# Antibody Fv variants against an Endozoicomonas helix-turn-helix protein

The target was a helix-turn-helix domain-containing protein from Endozoicomonas.

Target sequence: MDKPTPGEVIRTYRESRGITLTSMSRVLYCSKSELSLFENNRKPIGKLRRLLWSTIIPEWTPDMLTHEGQKPCNDWQ

Starting Fv, with VH and VL each numbered sequentially: VH: QITLKESGPTLVKPTQTLTLTCTVSGFSLTSASVHWIRQPPGKALEWLGVITSLGFTTYNAAFMSRLTITKDNSKNQVVLTMNNMDPVDTATYYCARNEDSADYLDYWGQGTLVTVSS VL: DIQMTQSPSSLSASVGDRVTITCKASQDIEDDVAWYQQKPGKAPKLLIYDASNRFTGVPDRFSGSGYGTDFTFTISSLQPEDIATYFCQQYESYPRTFGQGTKLEIK

In silico complex, binder last:
């Protein structure tokens, strides 16, 4: 079974709540261009960012993004 | 070339439902969001709502009780439905887009004037 | 909702003049403002985004500046083809909101 990518989770969170790219980039402490790259799976999201962002985006948990503990998966990133 | 074109009725009676179609070309509705904006004669532009590339909608609270935006990606069409029209809704209606990589509206349709009167 | 207050509402100037139009946001929107040109019966055209960046194909005489709440749009040397209504738009948050427009005429 396929989990959504980290970027897909961010994009769904933002768009479903009517949040602009600009506003979300501020909340996530990154640039608008970086956020677009993350959301479209064009740039990998580092471990510290994934951990921080999991406290902001409840649909996005650290264990889904790190492959630690629960899932041996190599298709993240 | 990127284009957006609004089509639909130009005259609507009070209480009727307005349906406008935005037909797009030169880009995919799966990579851009489409907005509806109107301009009453001699007045400022008013943002009505957006449908995102993923199909989520956000509406201006002033209109959300009577406004619906839908799309068909395969037909390159975005449809505005606005219920219970009133003469104050007389305006030129535009569709416009933003790419998923930016928030600014880079291309707009020509607009269509909709007159609401008995 | 974020209010965009634009001034002046109309402006008359001569060819070659420097023209300045302002927008003020009711709250801090950083640089999330665009400027548009609209000629009668035509679609709006994007000129400036992110307060100061010219969109593709826009002549150098058009510029923008500002950050926070106060924004300025400038035509450095007015040309006859610049007769239009100009307006600002914020995209910091929904609903998107617009200045009321400035109708620019040539003397």
């Amino acid at each position: 079974m396929d989990k959504p990518t980290p970027g897909e989770v961010i994009r769904t969170y933002r768009e479903s709540r009517g949040i602009t790219l600009t506003s979300m980039s501020r909340v996530l402490y990154c640039s608008k261009s970086e956020l677009s790259l993350f959301e479209n799976n064009r740039k990998p999201i580092g471990k510290l960012r994934r951990l921080l962002w999991s406290t902001i985006i409840p649909e996005w948990t650290p264990d889904m993004l790190t492959h630690e503990g629960q899932k041996p998966c190599n298709d993240w990133q | 070339q990127i284009t957006l074109k609004e089509s639909g009725p130009t005259l609507v009676k009070p209480t009727q439902t307005l349906t406008l179609t935005c037909t797009v070309s030169g880009f995919s509705l799966t990579s851009a969001s489409v907005h509806w904006i109107r301009q009453p004669p001699g007045k400022a532009l008013e943002w009505l709502g957006v449908i995102t590339s993923l199909g989520f909608t956000t509406y201006n609270a002033a209109f959300m009780s009577r406004l619906t935006i839908t799309k068909d990606n395969s037909k390159n069409q975005v449809v505005l439905t606005m219920n219970n029209m009133d003469p104050v809704d007389t305006a030129t209606y535009y569709c416009a887009r933003n790419e998923d990589s930016a928030d600014y509206l880079d291309y707009w349709g020509q607009g269509t004037l909709v007159t609401v009167s008995s | 909702d974020i209010q965009m207050t634009q001034s002046p509402s109309s402006l008359s100037a001569s060819v070659g003049d420097r023209v300045t139009i302002t927008c003020k946001a009711s709250q801090d929107i950083e640089d999330d403002v665009a400027w548009y040109q609209q000629k009668p019966g035509k679609a709006p055209k994007l000129l400036i985004y992110d307060a100061s960046n010219r969109f593709t194909g826009v002549p150098d005489r058009f510029s923008g500046s500002g950050y926070g709440t106060d924004f300025t749009f400038t035509i450095s040397s007015l040309q006859p083809e610049d007769i239009a209504t100009y307006f600002c738009q914020q995209y910091e948050s929904y609903p998107r909101t617009f200045g009321q427009g400035t109708k620019l005429e040539i003397k």

All structures and changes in binding were predicted computationally rather than measured.

## Step 1. VH A102->S and VL E30->L

VH A102 grazed target L21, and VL E30 formed a salt bridge with target R26. Following these mutations, the complex showed essentially unchanged predicted binding, and the starting design remained the running best. VH S102 stayed peripheral, while VL L30 lay against target R26, suggesting that this salt bridge was dispensable.

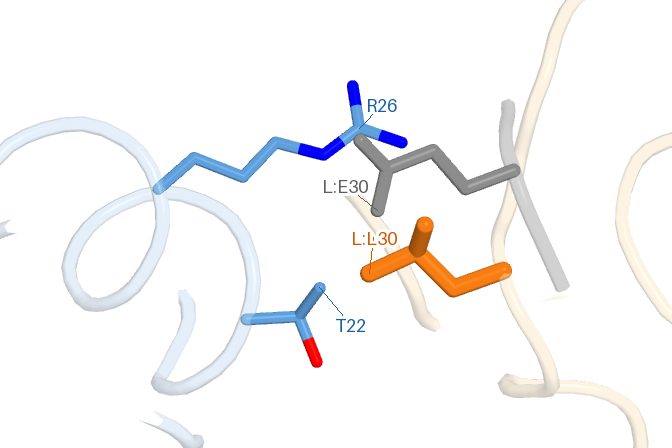
VL E30->L near target T22 and R26, with the old side chain gray, the new one orange and target residues blue. Only one of the repeated predictions is pictured each time, with dashes for its possible hydrogen bonds; the text counts only contacts that most of the models share.

## Step 2. VH D103->I and VL E92->Y

VH D103 hydrogen-bonded to the backbone of target L21 and T22, and VL E92 paired with target R26. The running best was predicted to remain by far the better binder. The variant could not be placed reliably, although losing both carboxylates was a plausible cause.

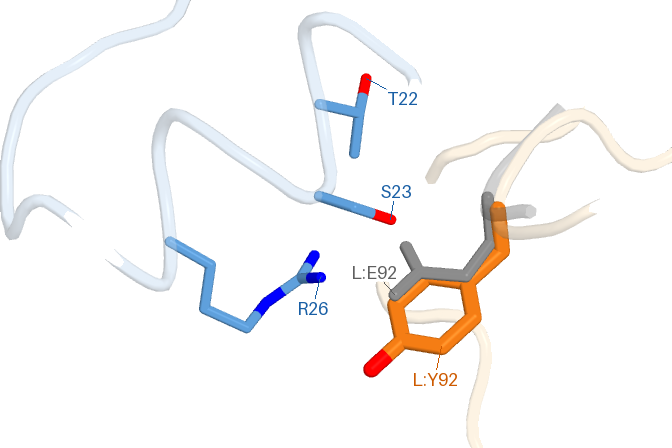
VL E92->Y, overlaid on the earlier design's pose, with target T22, S23 and R26.

## Step 3. VL E30->F and VL R96->K

VL E30 paired with target R26, whereas VL R96 made no consistent contact. The modelled interface after these mutations was plausibly more stable, and the variant became the running best. VL F30 rested against target R26, and VL K96 remained unengaged. An aromatic ring may suit arginine's flat, charged group, but neither mutation was tested alone.

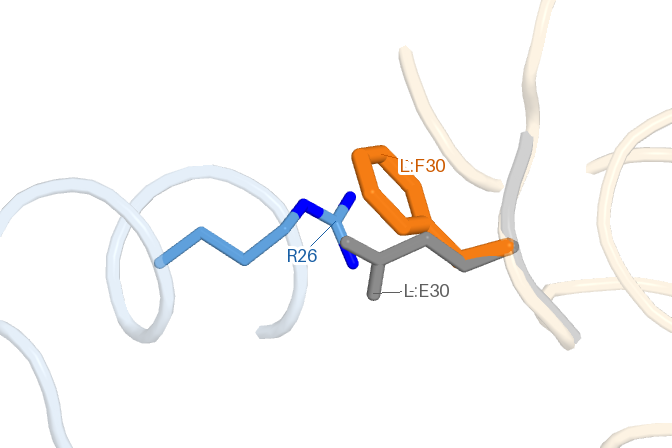
VL E30->F beside target R26.

## Step 4. VH T52->K and VL S93->E

VH T52 hydrogen-bonded to target E15, and VL S93 brushed target T20. Predicted affinity turned out lower, and neither mutation was kept. VH K52 bonded to the backbone of target E15, VH T58 lost its packing against target G18, and VL E93 stayed marginal. Lysine may have been too long for this site.

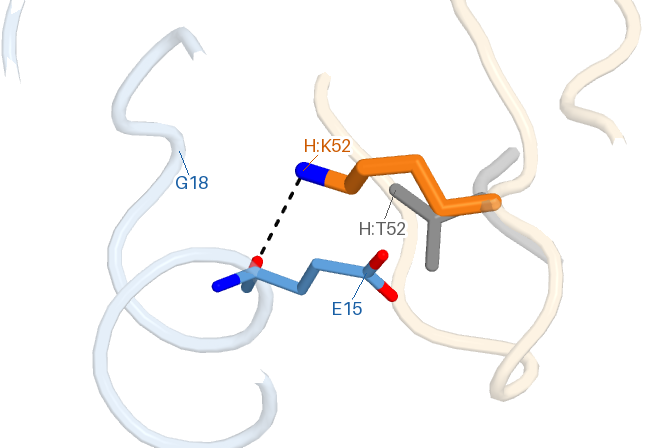
VH T52->K with target E15 and G18.

## Step 5. VH F56->S and VL D32->T

VH F56 covered target helix residues T12, E15 and S16, while VL D32 bonded to target T22 and paired with R26 and K32. The variant was computed as probably much looser than the running best. VH S56 reached only target E15, and VL T32 merely rested against target T22. Lost packing and lost charge pairing probably both mattered.

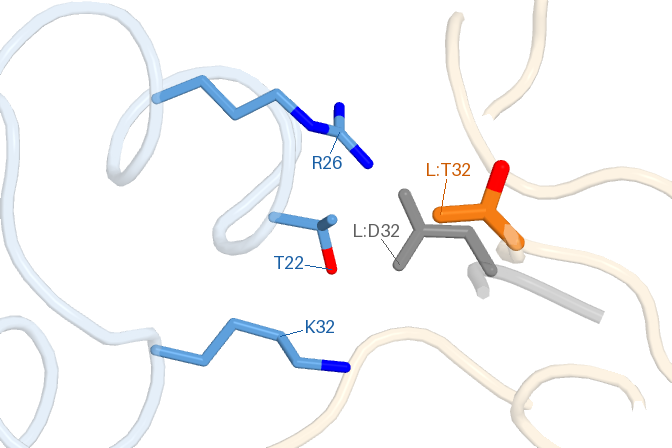
VL D32->T with target T22, R26 and K32.

## Step 6. VH D103->E and VL E92->N

VH D103 held the backbone of target L21 and T22, and VL E92 paired with target R26. Following these mutations, the complex showed impaired predicted binding. VH E103 gained a salt bridge to target R14 but lost the T22 backbone bond, and VL N92 gave up the pairing with target R26. The new bridge apparently could not offset the losses.

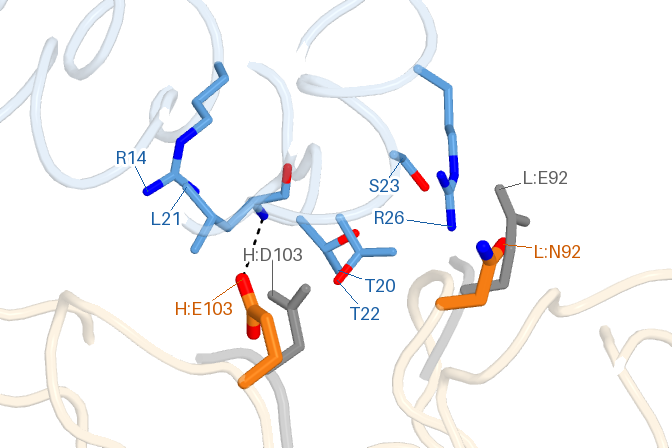
VH D103->E and VL E92->N with target R14, T20 to S23, and R26.

## Step 7. VH F56->I and VH D103->P

VH F56 spanned target T12, E15 and S16, and VH D103 engaged target T20 to T22. Adopting these mutations was predicted to give a far poorer binder than the running best. VH I56 no longer reached target S16, and VH P103 contacted only target L21. Reduced coverage and missing hydrogen bonds were likely causes.

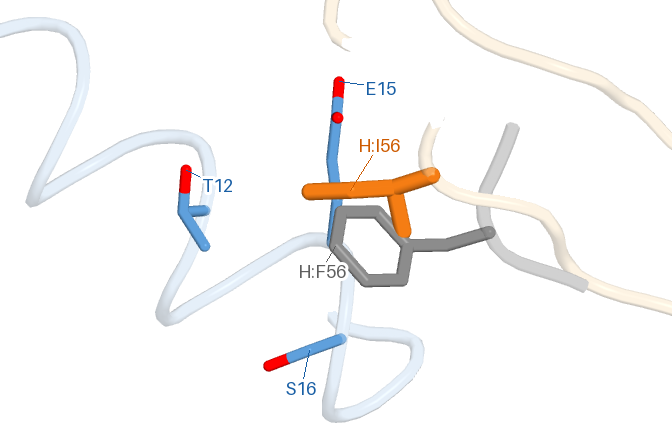
VH F56->I with target T12, E15 and S16.

## Step 8. VL D50->Y and VL E92->D

The original residues formed salt bridges with target K32 and R26, respectively. The modelled interface was plausibly as stable as before, and the running best was retained. VL Y50 leaned against target K32, perhaps replacing charge pairing with packing, while the shorter VL D92 still bridged to target R26.

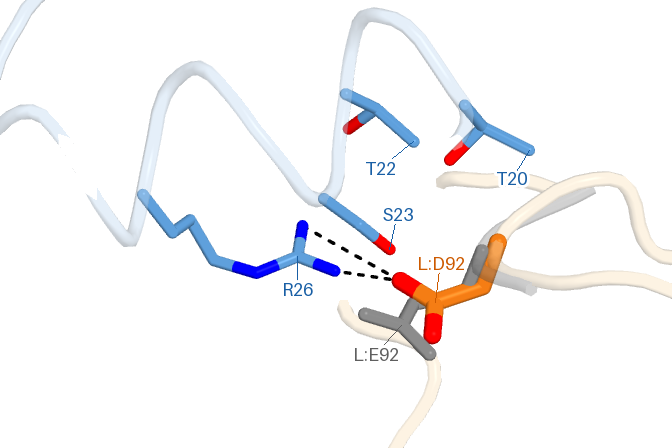
VL E92->D with target T20, T22, S23 and R26.

## Step 9. VH S33->N and VH S53->T

VH S33 had no persistent contact, and VH S53 hydrogen-bonded to target R11. Predicted affinity turned out higher, and both mutations joined the running best. VH T53 bonded to target R11 and E15, while VH N33 only grazed the latter. VH L54 added packing against target T12 and a bond from its backbone to target E15. The pair may have seated CDR-H2 better against this helix.

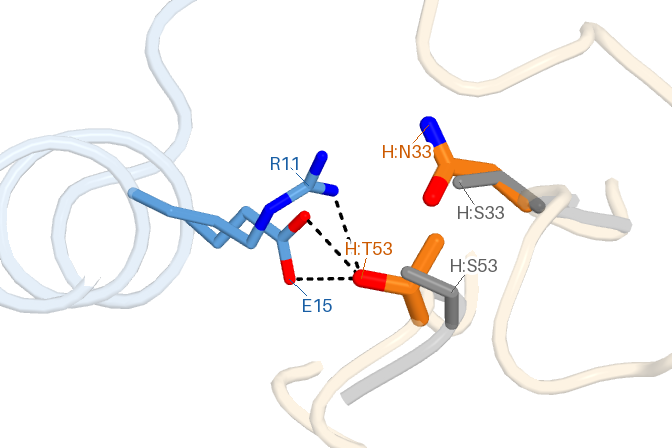
VH S53->T and VH S33->N with target R11 and E15.

## Step 10. VH F56->D and VL D31->I

VH F56 lay across target T12, E15 and S16, whereas VL D31 now only skimmed target R26. The prediction flagged this variant as probably far looser than the running best. No dependable binding geometry emerged, but aspartate would remove aromatic surface and might repel target E15.

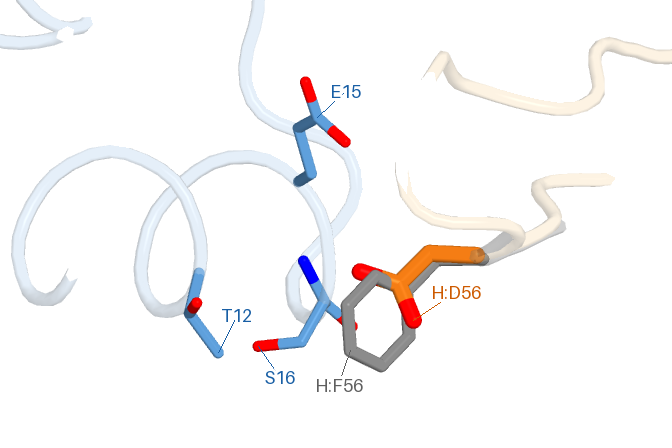
VH F56->D, overlaid on the earlier design's pose, with target T12, E15 and S16.

## Step 11. VH D103->Q and VL Y91->N

VH D103 bonded to the backbone of target L21 and T22, and VL Y91 lightly contacted target T20 and T22. Following these mutations, the complex showed severely impaired predicted binding. VH Q103 kept only packing against target L21, and VL N91 remained peripheral. A short carboxylate probably suited the backbone amides at this helix start better than a longer, neutral group.

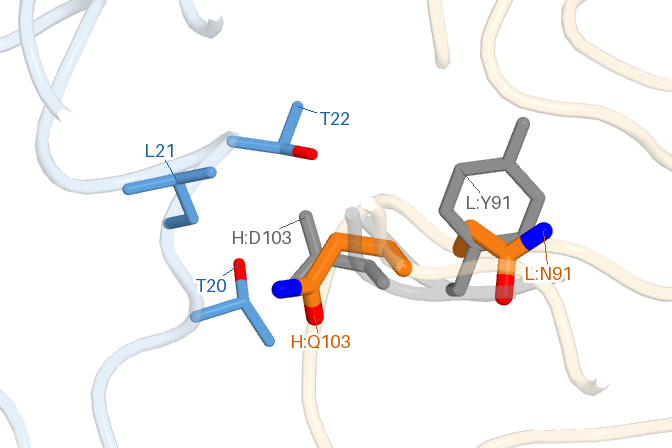
VH D103->Q and VL Y91->N with target T20, L21 and T22.

## Step 12. VH F56->S and VL E92->Y

VH F56 covered target T12, E15 and S16, and VL E92 paired with target R26. The running best was expected to outperform this variant by a wide margin. VH S56 hydrogen-bonded to target E15, but VH T52 and T53 lost their bonds to it, and VL Y92 lacked the salt bridge. New bonds to target S36 and N40 apparently did not compensate.

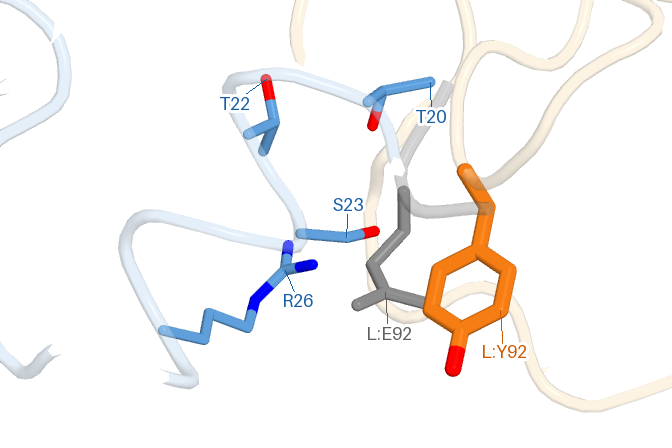
VL E92->Y with target T20, T22, S23 and R26.

## Step 13. VH T53->A and VH D100->R

VH T53 bonded to target R11 and E15, and VH D100 formed a salt bridge with target R11. The modelled interface afterwards was plausibly much less stable. VH A53 lost its hydrogen bonds, while VH R100 bonded to target N40 but pressed against target R11, probably turning attraction into repulsion.

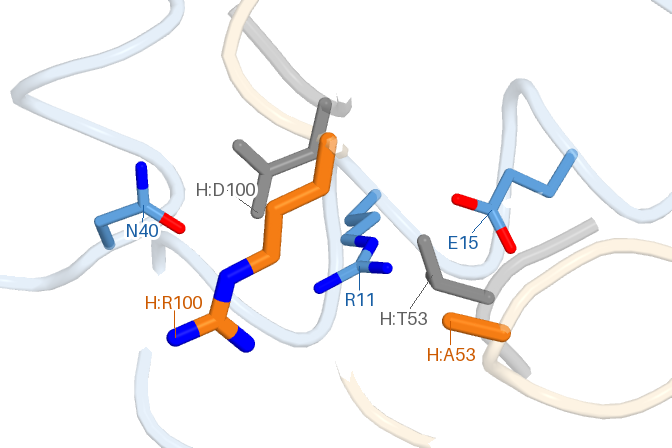
VH D100->R and VH T53->A with target R11, E15 and N40.

## Step 14. VH T58->N and VL D50->E

VH T58 brushed target G18, and VL D50 paired with target K32. Predicted affinity turned out about the same, so neither mutation was carried forward. VH N58 stayed marginal and VL E50 preserved the salt bridge, suggesting that either acid could serve there.

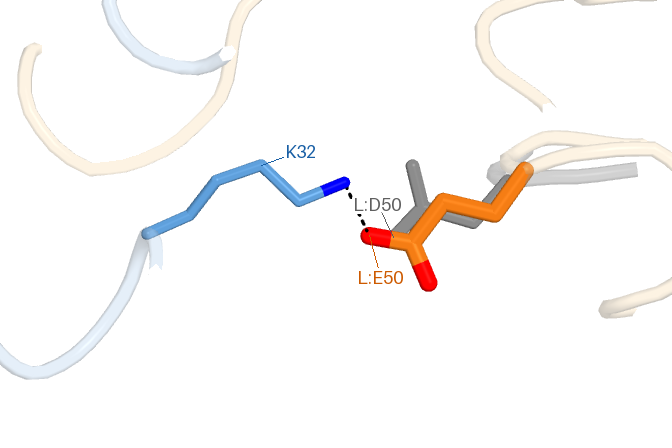
VL D50->E beside target K32.

## Step 15. VH T52->K and VH D103->L

VH T52 bonded to target E15, and VH D103 to the backbone of target L21 and T22. The variant was computed as probably far looser than the running best. Its placement was too uncertain to assign contacts, although leucine's side chain could not have supplied the aspartate's hydrogen bonds.

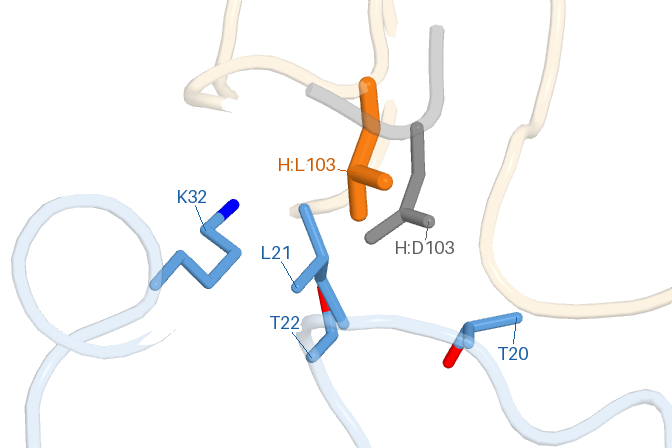
VH D103->L with target T20, L21, T22 and K32.

## Step 16. VH L54->F and VH D100->R

VH L54 nestled against target R11, T12 and E15, and VH D100 paired with target R11. Following these mutations, the complex showed greatly impaired predicted binding. VH F54 touched only target R11, and VH T53 lost its bond to target E15. VH R100 again bonded to target N40 while crowding R11, so repulsion and poorer fit may both have contributed.

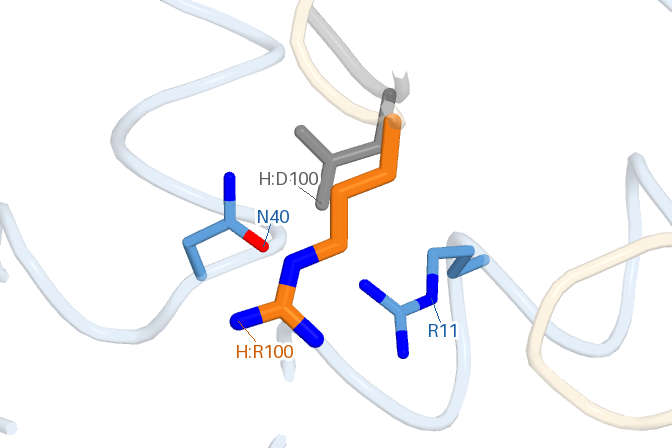
VH D100->R with target R11 and N40.

## Final design and target preferences

The best design came from step 9 and carried VH S33->N, VH S53->T, VL E30->F and VL R96->K. It was predicted to bind far better than the start, with moderate confidence in its modelled interface.

Final sequence: VH: QITLKESGPTLVKPTQTLTLTCTVSGFSLTSANVHWIRQPPGKALEWLGVITTLGFTTYNAAFMSRLTITKDNSKNQVVLTMNNMDPVDTATYYCARNEDSADYLDYWGQGTLVTVSS VL: DIQMTQSPSSLSASVGDRVTITCKASQDIFDDVAWYQQKPGKAPKLLIYDASNRFTGVPDRFSGSGYGTDFTFTISSLQPEDIATYFCQQYESYPKTFGQGTKLEIK

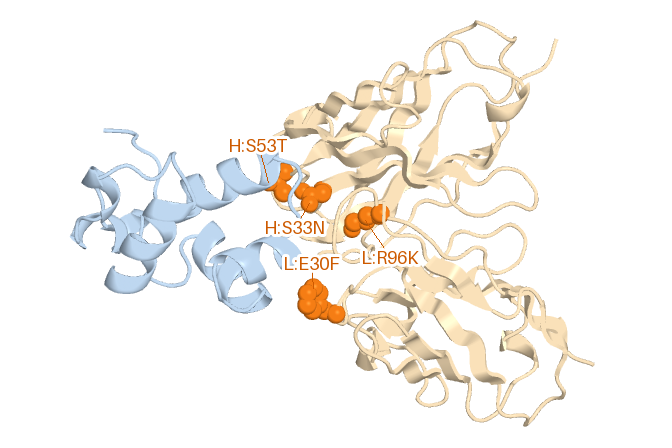
The final complex, with the target pale blue, the binder pale orange and side chains differing from the start as orange spheres.

Along the target helix from R11 to S16, the predictions favored small hydrogen-bonding threonines at VH 52 and 53, leucine at VH 54, phenylalanine at VH 56 and an acid at VH 100 facing target R11. They favored aspartate at VH 103 for the backbone of target L21 and T22, with VL Y94, which was never varied, covering target G18 and T20. Around target R26 and K32, they favored acids at VL 32 and 92 and possibly an aromatic ring at VL 30, while VL 50 tolerated either acid or tyrosine.

The predictions disfavored positive charge at VH 52 or 100, smaller side chains at VH 56, every tested replacement of VH D103, and neutral residues at VL 32 or 92. Because mutations always came in pairs, these preferences for individual positions remained inferences.